Researcher: The target is 50S ribosomal protein L20 from the Microgenomates group, possibly just one domain of it: MTKHRLVKAASEATLHAGQYAYAGRKLRKRQLRSLWITRLNIALRQAGMTYSTFINRLKVANITINRKILAEMAVNDSNSFKAIIDKVK

The starting design is a 79-residue minibinder: ESPARRQAKAALREAAEILREMAEEVDDPDLLAEARMLIGLVDDDDDDWDEDDLLLLIVEMIITIIKILRRRRERRRRQ

In silico complex, binder last:
Amino acid sequence: MTKHRLVKAASEATLHAGQYAYAGRKLRKRQLRSLWITRLNIALRQAGMTYSTFINRLKVANITINRKILAEMAVNDSNSFKAIIDKVK
Amino acid sequence: ESPARRQAKAALREAAEILREMAEEVDDPDLLAEARMLIGLVDDDDDDWDEDDLLLLIVEMIITIIKILRRRRERRRRQ
Repeated sequence: MTKHRLVKAASEATLHAGQYAYAGRKLRKRQLRSLWITRLNIALRQAGMTYSTFINRLKVANITINRKILAEMAVNDSNSFKAIIDKVK
Repeated sequence: ESPARRQAKAALREAAEILREMAEEVDDPDLLAEARMLIGLVDDDDDDWDEDDLLLLIVEMIITIIKILRRRRERRRRQ
């Protein structure tokens, strides 16, 4: 049936376009978390620290978020990940 | 809800407030998109993040704020 083939072809085209929009709208916690951990581990590896140690340090440190601390971190020559890592070492 | 989780949520809200204010003047579209995505994650009250995930989100927000601050300093030096 020609109508059935047209629906299938349109569904496949929608799947490809939807896959692109799908990634932008449907990025799940698990996928986003994995991306963040991957990027963070590159910087942690350079600092000789594991991800689990870093997260535990954050829990113990009772991180205080304010403009003064963030501005101080922004002045460093280090990249943004290293600035945070150095803050909790 | 544990005290540690409550504290992490409070820190996350503080970071989001700072990021929202700073994003108003961002001229880099990629950085603006990153900031808006992070803010959206915080504004979703139904989000069931565990404590480790909240800390990761806080880290990502801090990184984005630092990038914005550094970009502002670069712009001021040129102007």

Where do they meet?

Modeller: Binder helix 3 lies along a largely hydrophobic, helical surface that includes target W36, F54, L70, F81 and I84, with basic target residues R33, R39 and K59 alongside. Helix 2 and the following loop gather around target W36, while helix 1 covers target I65 to L70. Every structure and binding outcome here is a prediction from modelled complexes, not a measurement. Each design is compared with the parent sequence, the best one so far.

Researcher: What does L57V do in binder helix 3?

Modeller: Predicted binding is essentially unchanged. Valine rests against target W36 as leucine does, so a smaller hydrophobic group seems sufficient. Binder W49 loses its contact with that ring, while binder D44 gains a salt bridge to target K29. The parent sequence stays.

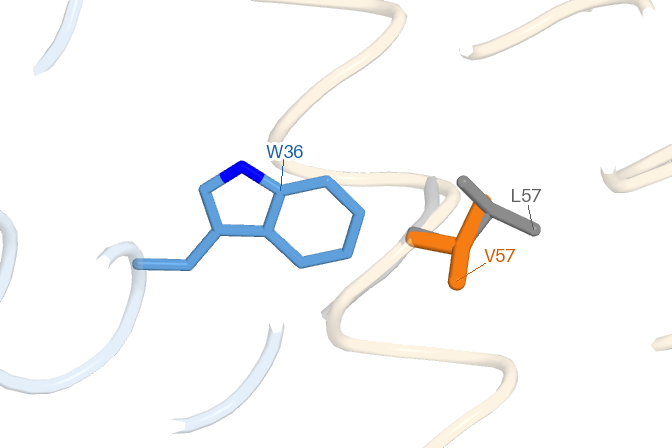
Binder substitution L57V beside target W36, with the old side chain gray, the new one orange and target residues blue. Throughout, dashed lines are the polar contacts of just the one model drawn; a bond that most other predictions lack is treated as absent in the text.

Researcher: And W49Y, I62M and R70L together?

Modeller: That design scores far below the parent sequence and has no reliable pose. In the parent, loop residue W49 lies against target K29 and W36. In helix 3, I62 meets target I65, L70 and I84, and R70 hydrogen-bonds to the target backbone at M73, A74, N76 and S78. Leucine cannot supply those side-chain bonds, but the substitutions can't be judged separately here.

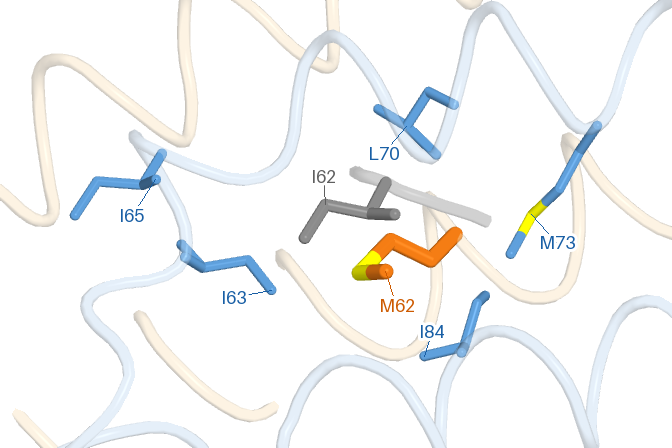
I62M with target I63, I65, L70, M73 and I84.

Researcher: How about A11I, E21W and I63Q?

Modeller: Predicted binding is much weaker, and the placement is uncertain. In the parent's helix 1, A11 grazes target I65 and E21 pairs with target R67. Binder I63, in helix 3, sits against target S80, F81 and I84. Losing the charge pair or putting a polar amide on that greasy patch could each contribute.

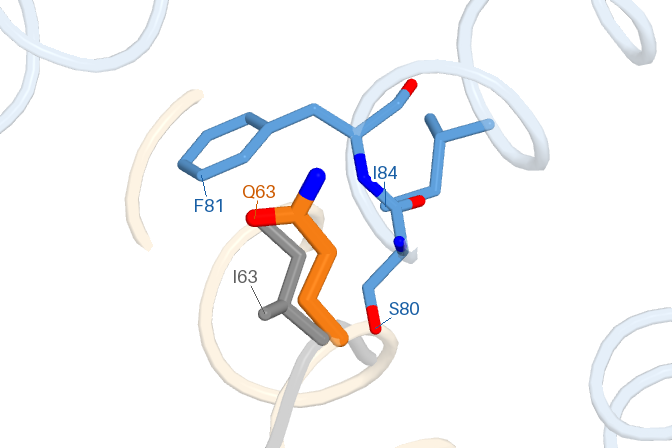
I63Q laid onto the parent's pose, with target S80, F81 and I84.

Researcher: What does W49Y do alone?

Modeller: The predicted effect is strongly negative, with no dependable pose. Tyrosine is still aromatic, but smaller and with a polar tip, so it may not cover target K29 and W36 as tryptophan does.

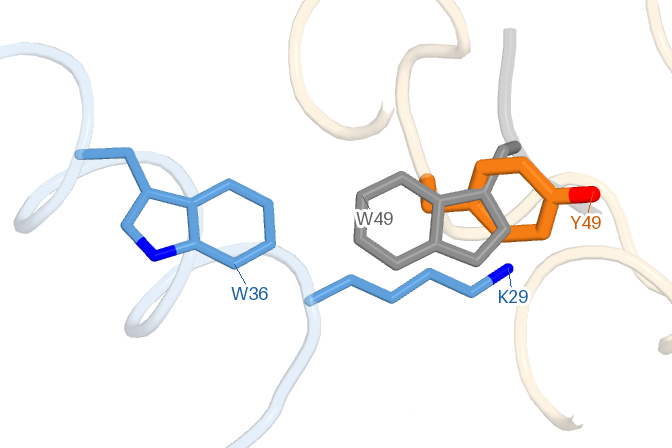
W49Y laid onto the parent's pose, with target K29 and W36.

Researcher: What about D53Q, in helix 3?

Modeller: It scores far below the parent sequence. The aspartate lies against target R33 and forms a salt bridge with it. Neutral glutamine cannot keep that charge pairing, a plausible cause, though the variant has no trustworthy pose to check.

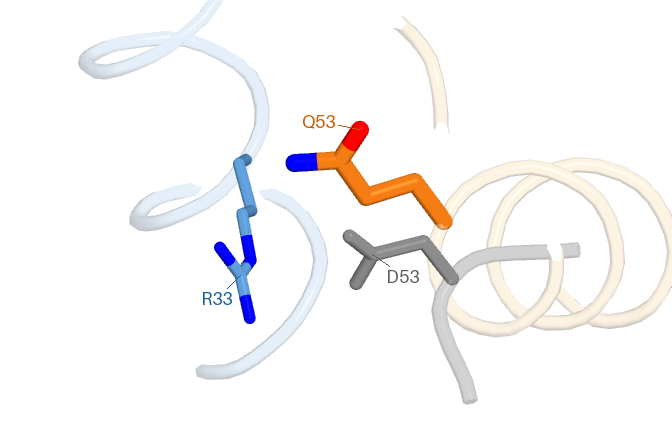
D53Q with target R33.

Researcher: What happens with I63A?

Modeller: Predicted binding is stronger, and this becomes the parent sequence. Isoleucine touches target S80, F81 and I84, whereas alanine touches only F81. However, binder V59 and E60 now reach F81 too. I infer that the small, nonpolar side chain lets helix 3 settle more snugly around that ring.

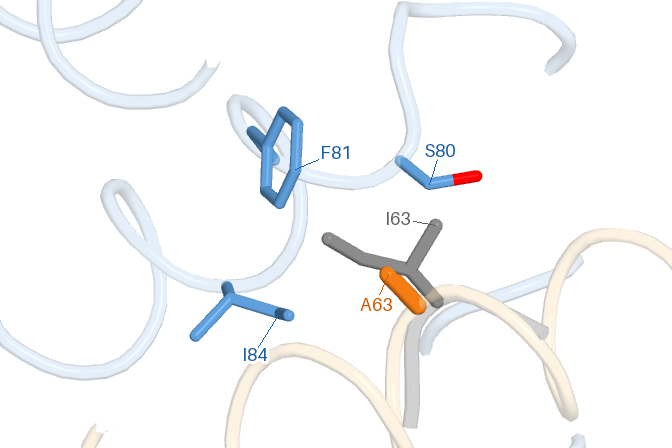
I63A with target S80, F81 and I84.

Researcher: How does A11N fare on that parent?

Modeller: It scores far lower, with no convincing pose. Alanine only brushes target I65, so the contacts don't explain a drop this large.

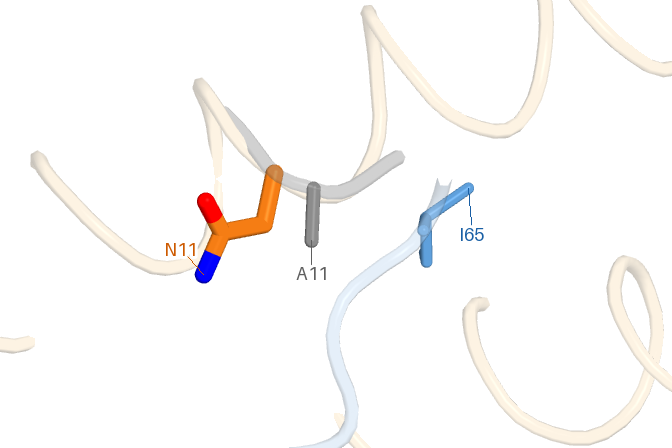
A11N laid onto the parent's pose, with target I65.

Researcher: And R73A, toward the end of helix 3?

Modeller: The predicted effect is neutral. In this parent, the arginine hydrogen-bonds to the backbone of target A74 and V75, leans on V75 and pairs with target D77. Alanine keeps no lasting contact, and binder R70 loses a hydrogen bond to target S80. These polar interactions at the edge seem dispensable, perhaps because water competes for them. The parent keeps R73.

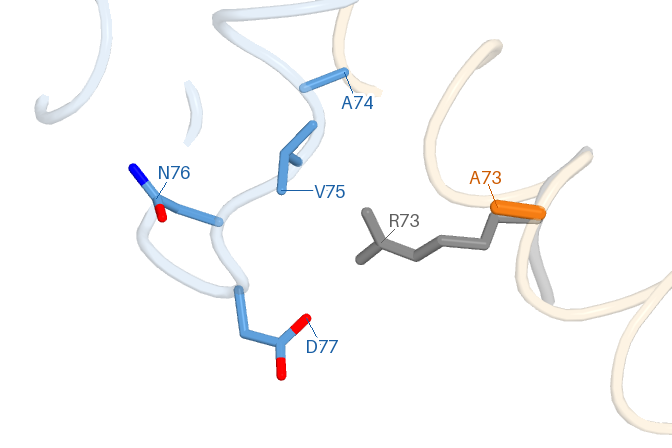
R73A with target A74, V75, N76 and D77.

Researcher: What does I62M do by itself?

Modeller: Predicted binding is much weaker than for the parent sequence, and no pose is reliable. Isoleucine nestles among target I65, L70 and I84. Methionine is longer and more flexible but also hydrophobic, so those contacts offer no clear explanation.

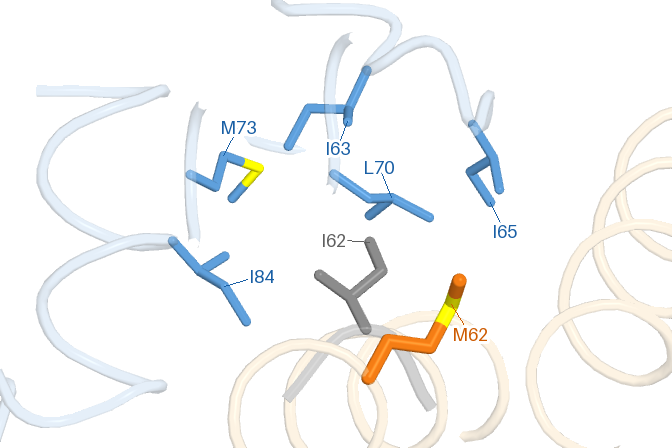
I62M laid onto the parent's pose, with target I63, I65, L70, M73 and I84.

Researcher: What about A4R, D44E and E60M together?

Modeller: This design scores above the parent sequence and replaces it. In helix 1, R4 just reaches target K59, where alanine has no stable contact. In helix 2, D44 skims target R25, whereas the longer E44 forms a salt bridge with target K29. In helix 3, M60 gives up glutamate's salt bridge to target R39 but stays against target W36 and F81, aromatic rings that should suit a nonpolar neighbor.

Elsewhere, binder V59 gains target I84, and binder K67 no longer sits near the like-charged target R39. Binder R70 loses hydrogen bonds to target S80 and the M73 backbone. All three substitutions carry forward, and none can be credited alone.

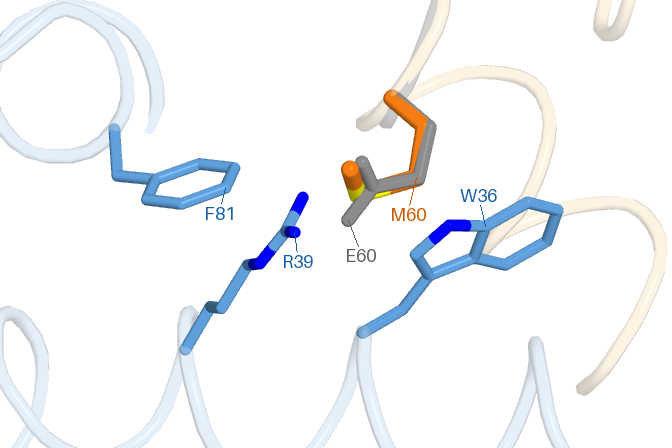
E60M with target W36, R39 and F81.

Researcher: How does L57F compare?

Modeller: It scores level with the parent sequence, which stays. Phenylalanine takes over leucine's contact with target W36. Binder L41 gains target L32, while binder V59 and L69 lose target L58 and A71, respectively. Together with valine, this suggests position 57 accepts hydrophobic groups of varied size.

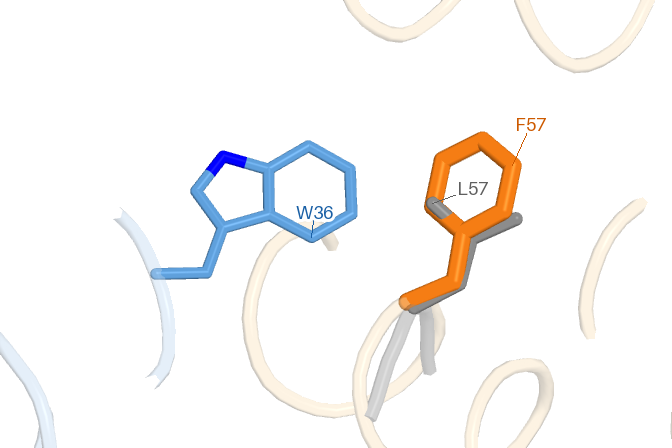
L57F with target W36.

Researcher: And I18V, E34D and W49E?

Modeller: The predicted effect is strongly negative, leaving the pose unresolved. In the parent, I18 in helix 1 lies across target N66, R67 and L70, and E34 in helix 2 has only a glancing contact with target R39. Glutamate at 49 removes the ring that meets target K29 and W36. The tyrosine result makes that a suspect, but the shorter side chains at 18 and 34 may also matter.

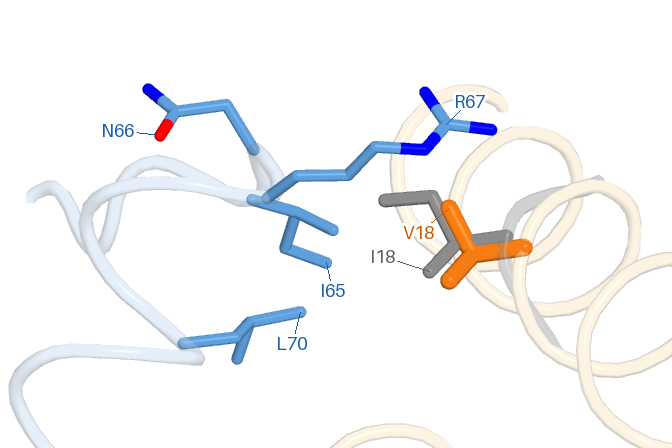
I18V laid onto the parent's pose, with target I65, N66, R67 and L70.

Researcher: What comes of E21D, L41E and D52M?

Modeller: Predicted binding is far weaker, without a credible pose. E21D shortens the partner of target R67. L41E puts a charge where helix 2 rests on target W36. D52M removes the helix 3 acid that touches target I55 and pairs with target K59. Any of these could be costly.

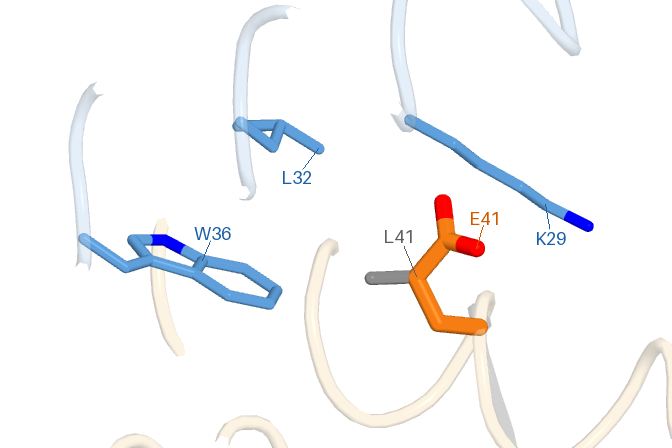
L41E laid onto the parent's pose, with target K29, L32 and W36.

Researcher: What about V59I, M60Y and I62R, all in helix 3?

Modeller: The design falls far below the parent sequence and cannot be placed with confidence. In the parent, V59 meets target F54, L58, F81 and I84, M60 meets target W36 and F81, and I62 meets target L70 and I84. Extra bulk may crowd this hydrophobic surface, and burying arginine's charge is usually unfavorable, but no single cause is isolated.

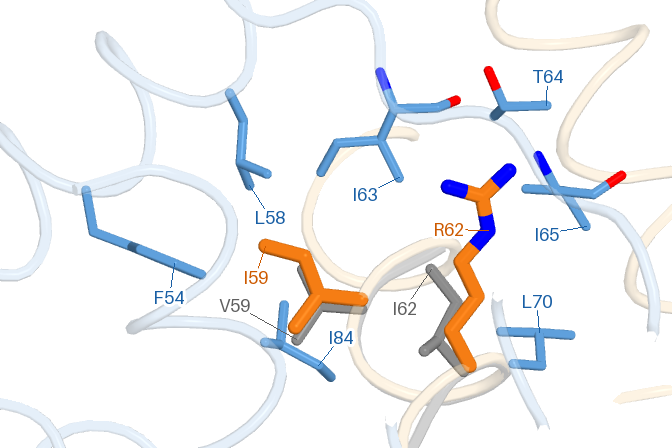
V59I and I62R laid onto the parent's pose, with target F54, L58, I65, L70 and I84.

Researcher: What does I62M do on the current parent?

Modeller: Here it scores about the same, so the parent keeps isoleucine. Methionine retains target L70 and I84 and adds target I63, I65 and M73. Binder I66 gains target I84 as V59 loses it, and binder L55 loses target L58, so the packing seems redistributed. Given the earlier drop, tolerance for methionine appears to depend on the rest of the binder.

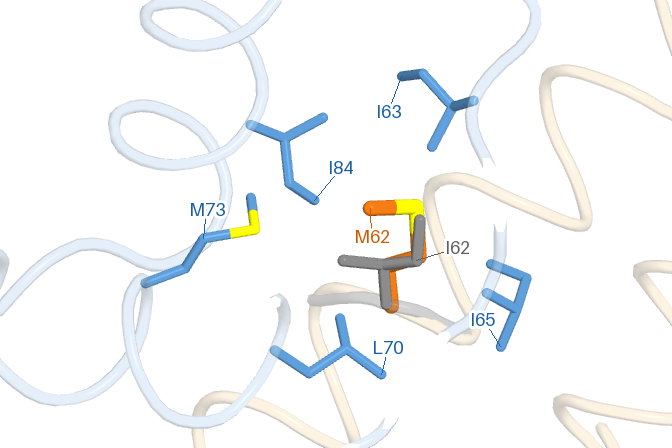
I62M with target I63, I65, L70, M73 and I84.

Researcher: And Q7R, in helix 1?

Modeller: Predicted binding hardly moves, and the parent sequence stands. Glutamine and arginine both merely skim target N62, so there may be little to gain or lose. Elsewhere, binder D48 gains a hydrogen bond to target Y22, while the light reshuffling of helix 3 costs contacts with target L58 and A71.

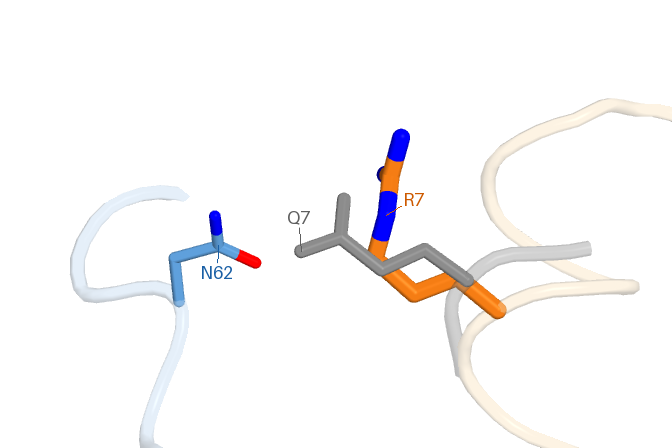
Q7R with target N62.

Researcher: How does A11N fare on this parent?

Modeller: The predicted effect is neutral, and it isn't carried forward. Asparagine rests against target I65, which alanine only grazes. The earlier penalty is absent in this background, for reasons the contacts don't reveal.

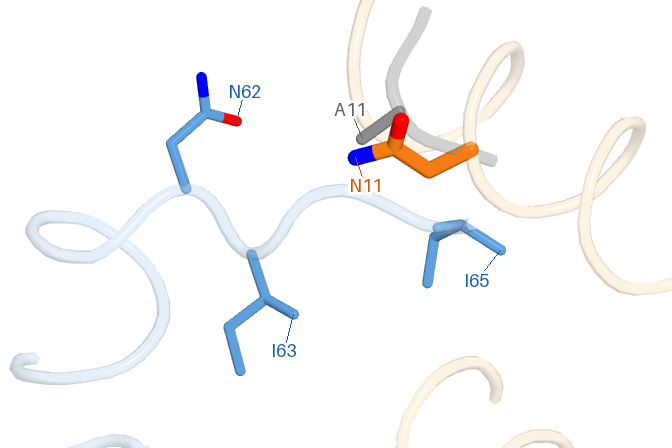
A11N with target N62, I63 and I65.

Researcher: What about D46Y, in the loop after helix 2?

Modeller: It scores on a par with the parent sequence, which remains. Aspartate pairs with target K29, while tyrosine finds no lasting partner, and binder E44 loses its bridge to K29 as well. Binder L41 and E51 gain contacts with target L32 and K59, respectively. The K29 salt bridges therefore seem optional.

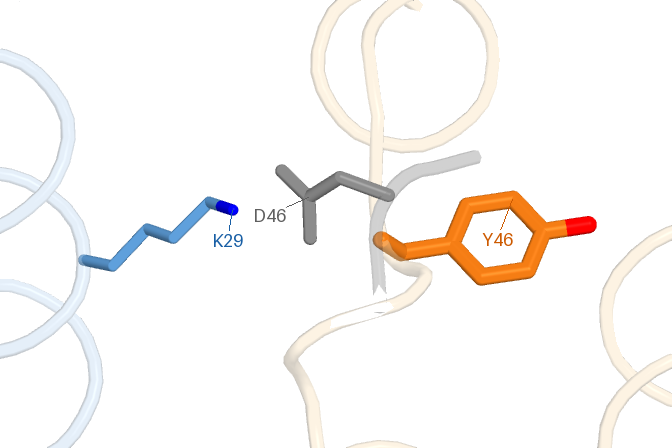
D46Y with target K29.

Researcher: And L69M, in helix 3?

Modeller: Predicted binding is about equal, so leucine stays. Both side chains cover target L70, A71 and A74, and binder R73 picks up target V75. This patch appears to accept either nonpolar shape.

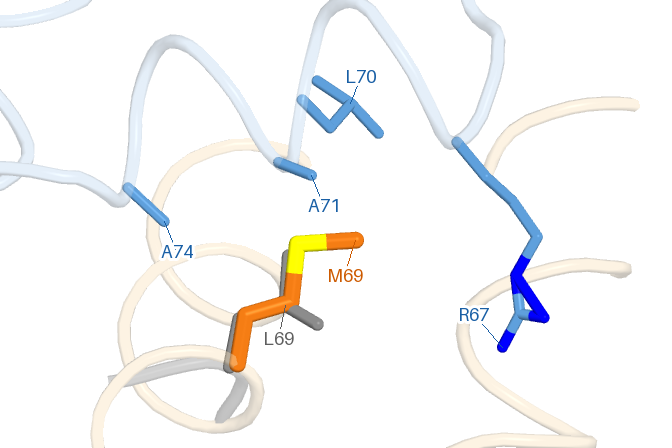
L69M with target R67, L70, A71 and A74.

Researcher: Which design is best overall?

Modeller: The one carrying A4R, D44E, E60M and I63A. It scores far above the start and has a confidently predicted interface: ESPRRRQAKAALREAAEILREMAEEVDDPDLLAEARMLIGLVDEDDDDWDEDDLLLLIVMMIATIIKILRRRRERRRRQ

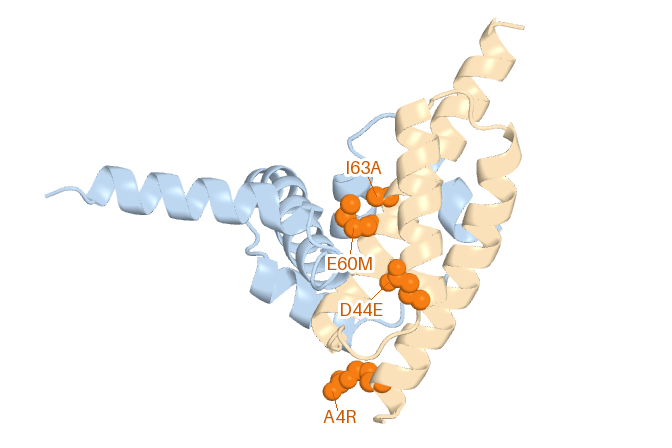
The whole final complex, with the target pale blue, the binder pale orange and side chains that differ from the start as orange spheres.

Researcher: So what does this target want from a binder?

Modeller: The predictions favor a hydrophobic face on helix 3, with binder L55, L56, V59, M60, I62 and I66 spanning the target surface from W36 to I84, and a small alanine at 63 against target F81. Target W36 is also surrounded by binder M37, L38, L41, W49 and L57. Tryptophan is preferred at 49, while 57 and 69 accept other nonpolar side chains.

Around that core, the predictions favor aspartate at binder 53 facing target R33. The best design also pairs binder E21 and D52 with target R67 and K59, and uses binder R70 to bond to the target backbone, though none of these is tested alone. Binder 7, 46 and 73 look more forgiving.

The predictions argue against replacing W49 or neutralizing D53 and, less firmly, against adding charge or bulk to the hydrophobic core. Substitutions at binder 11 and 62 need checking in each new background.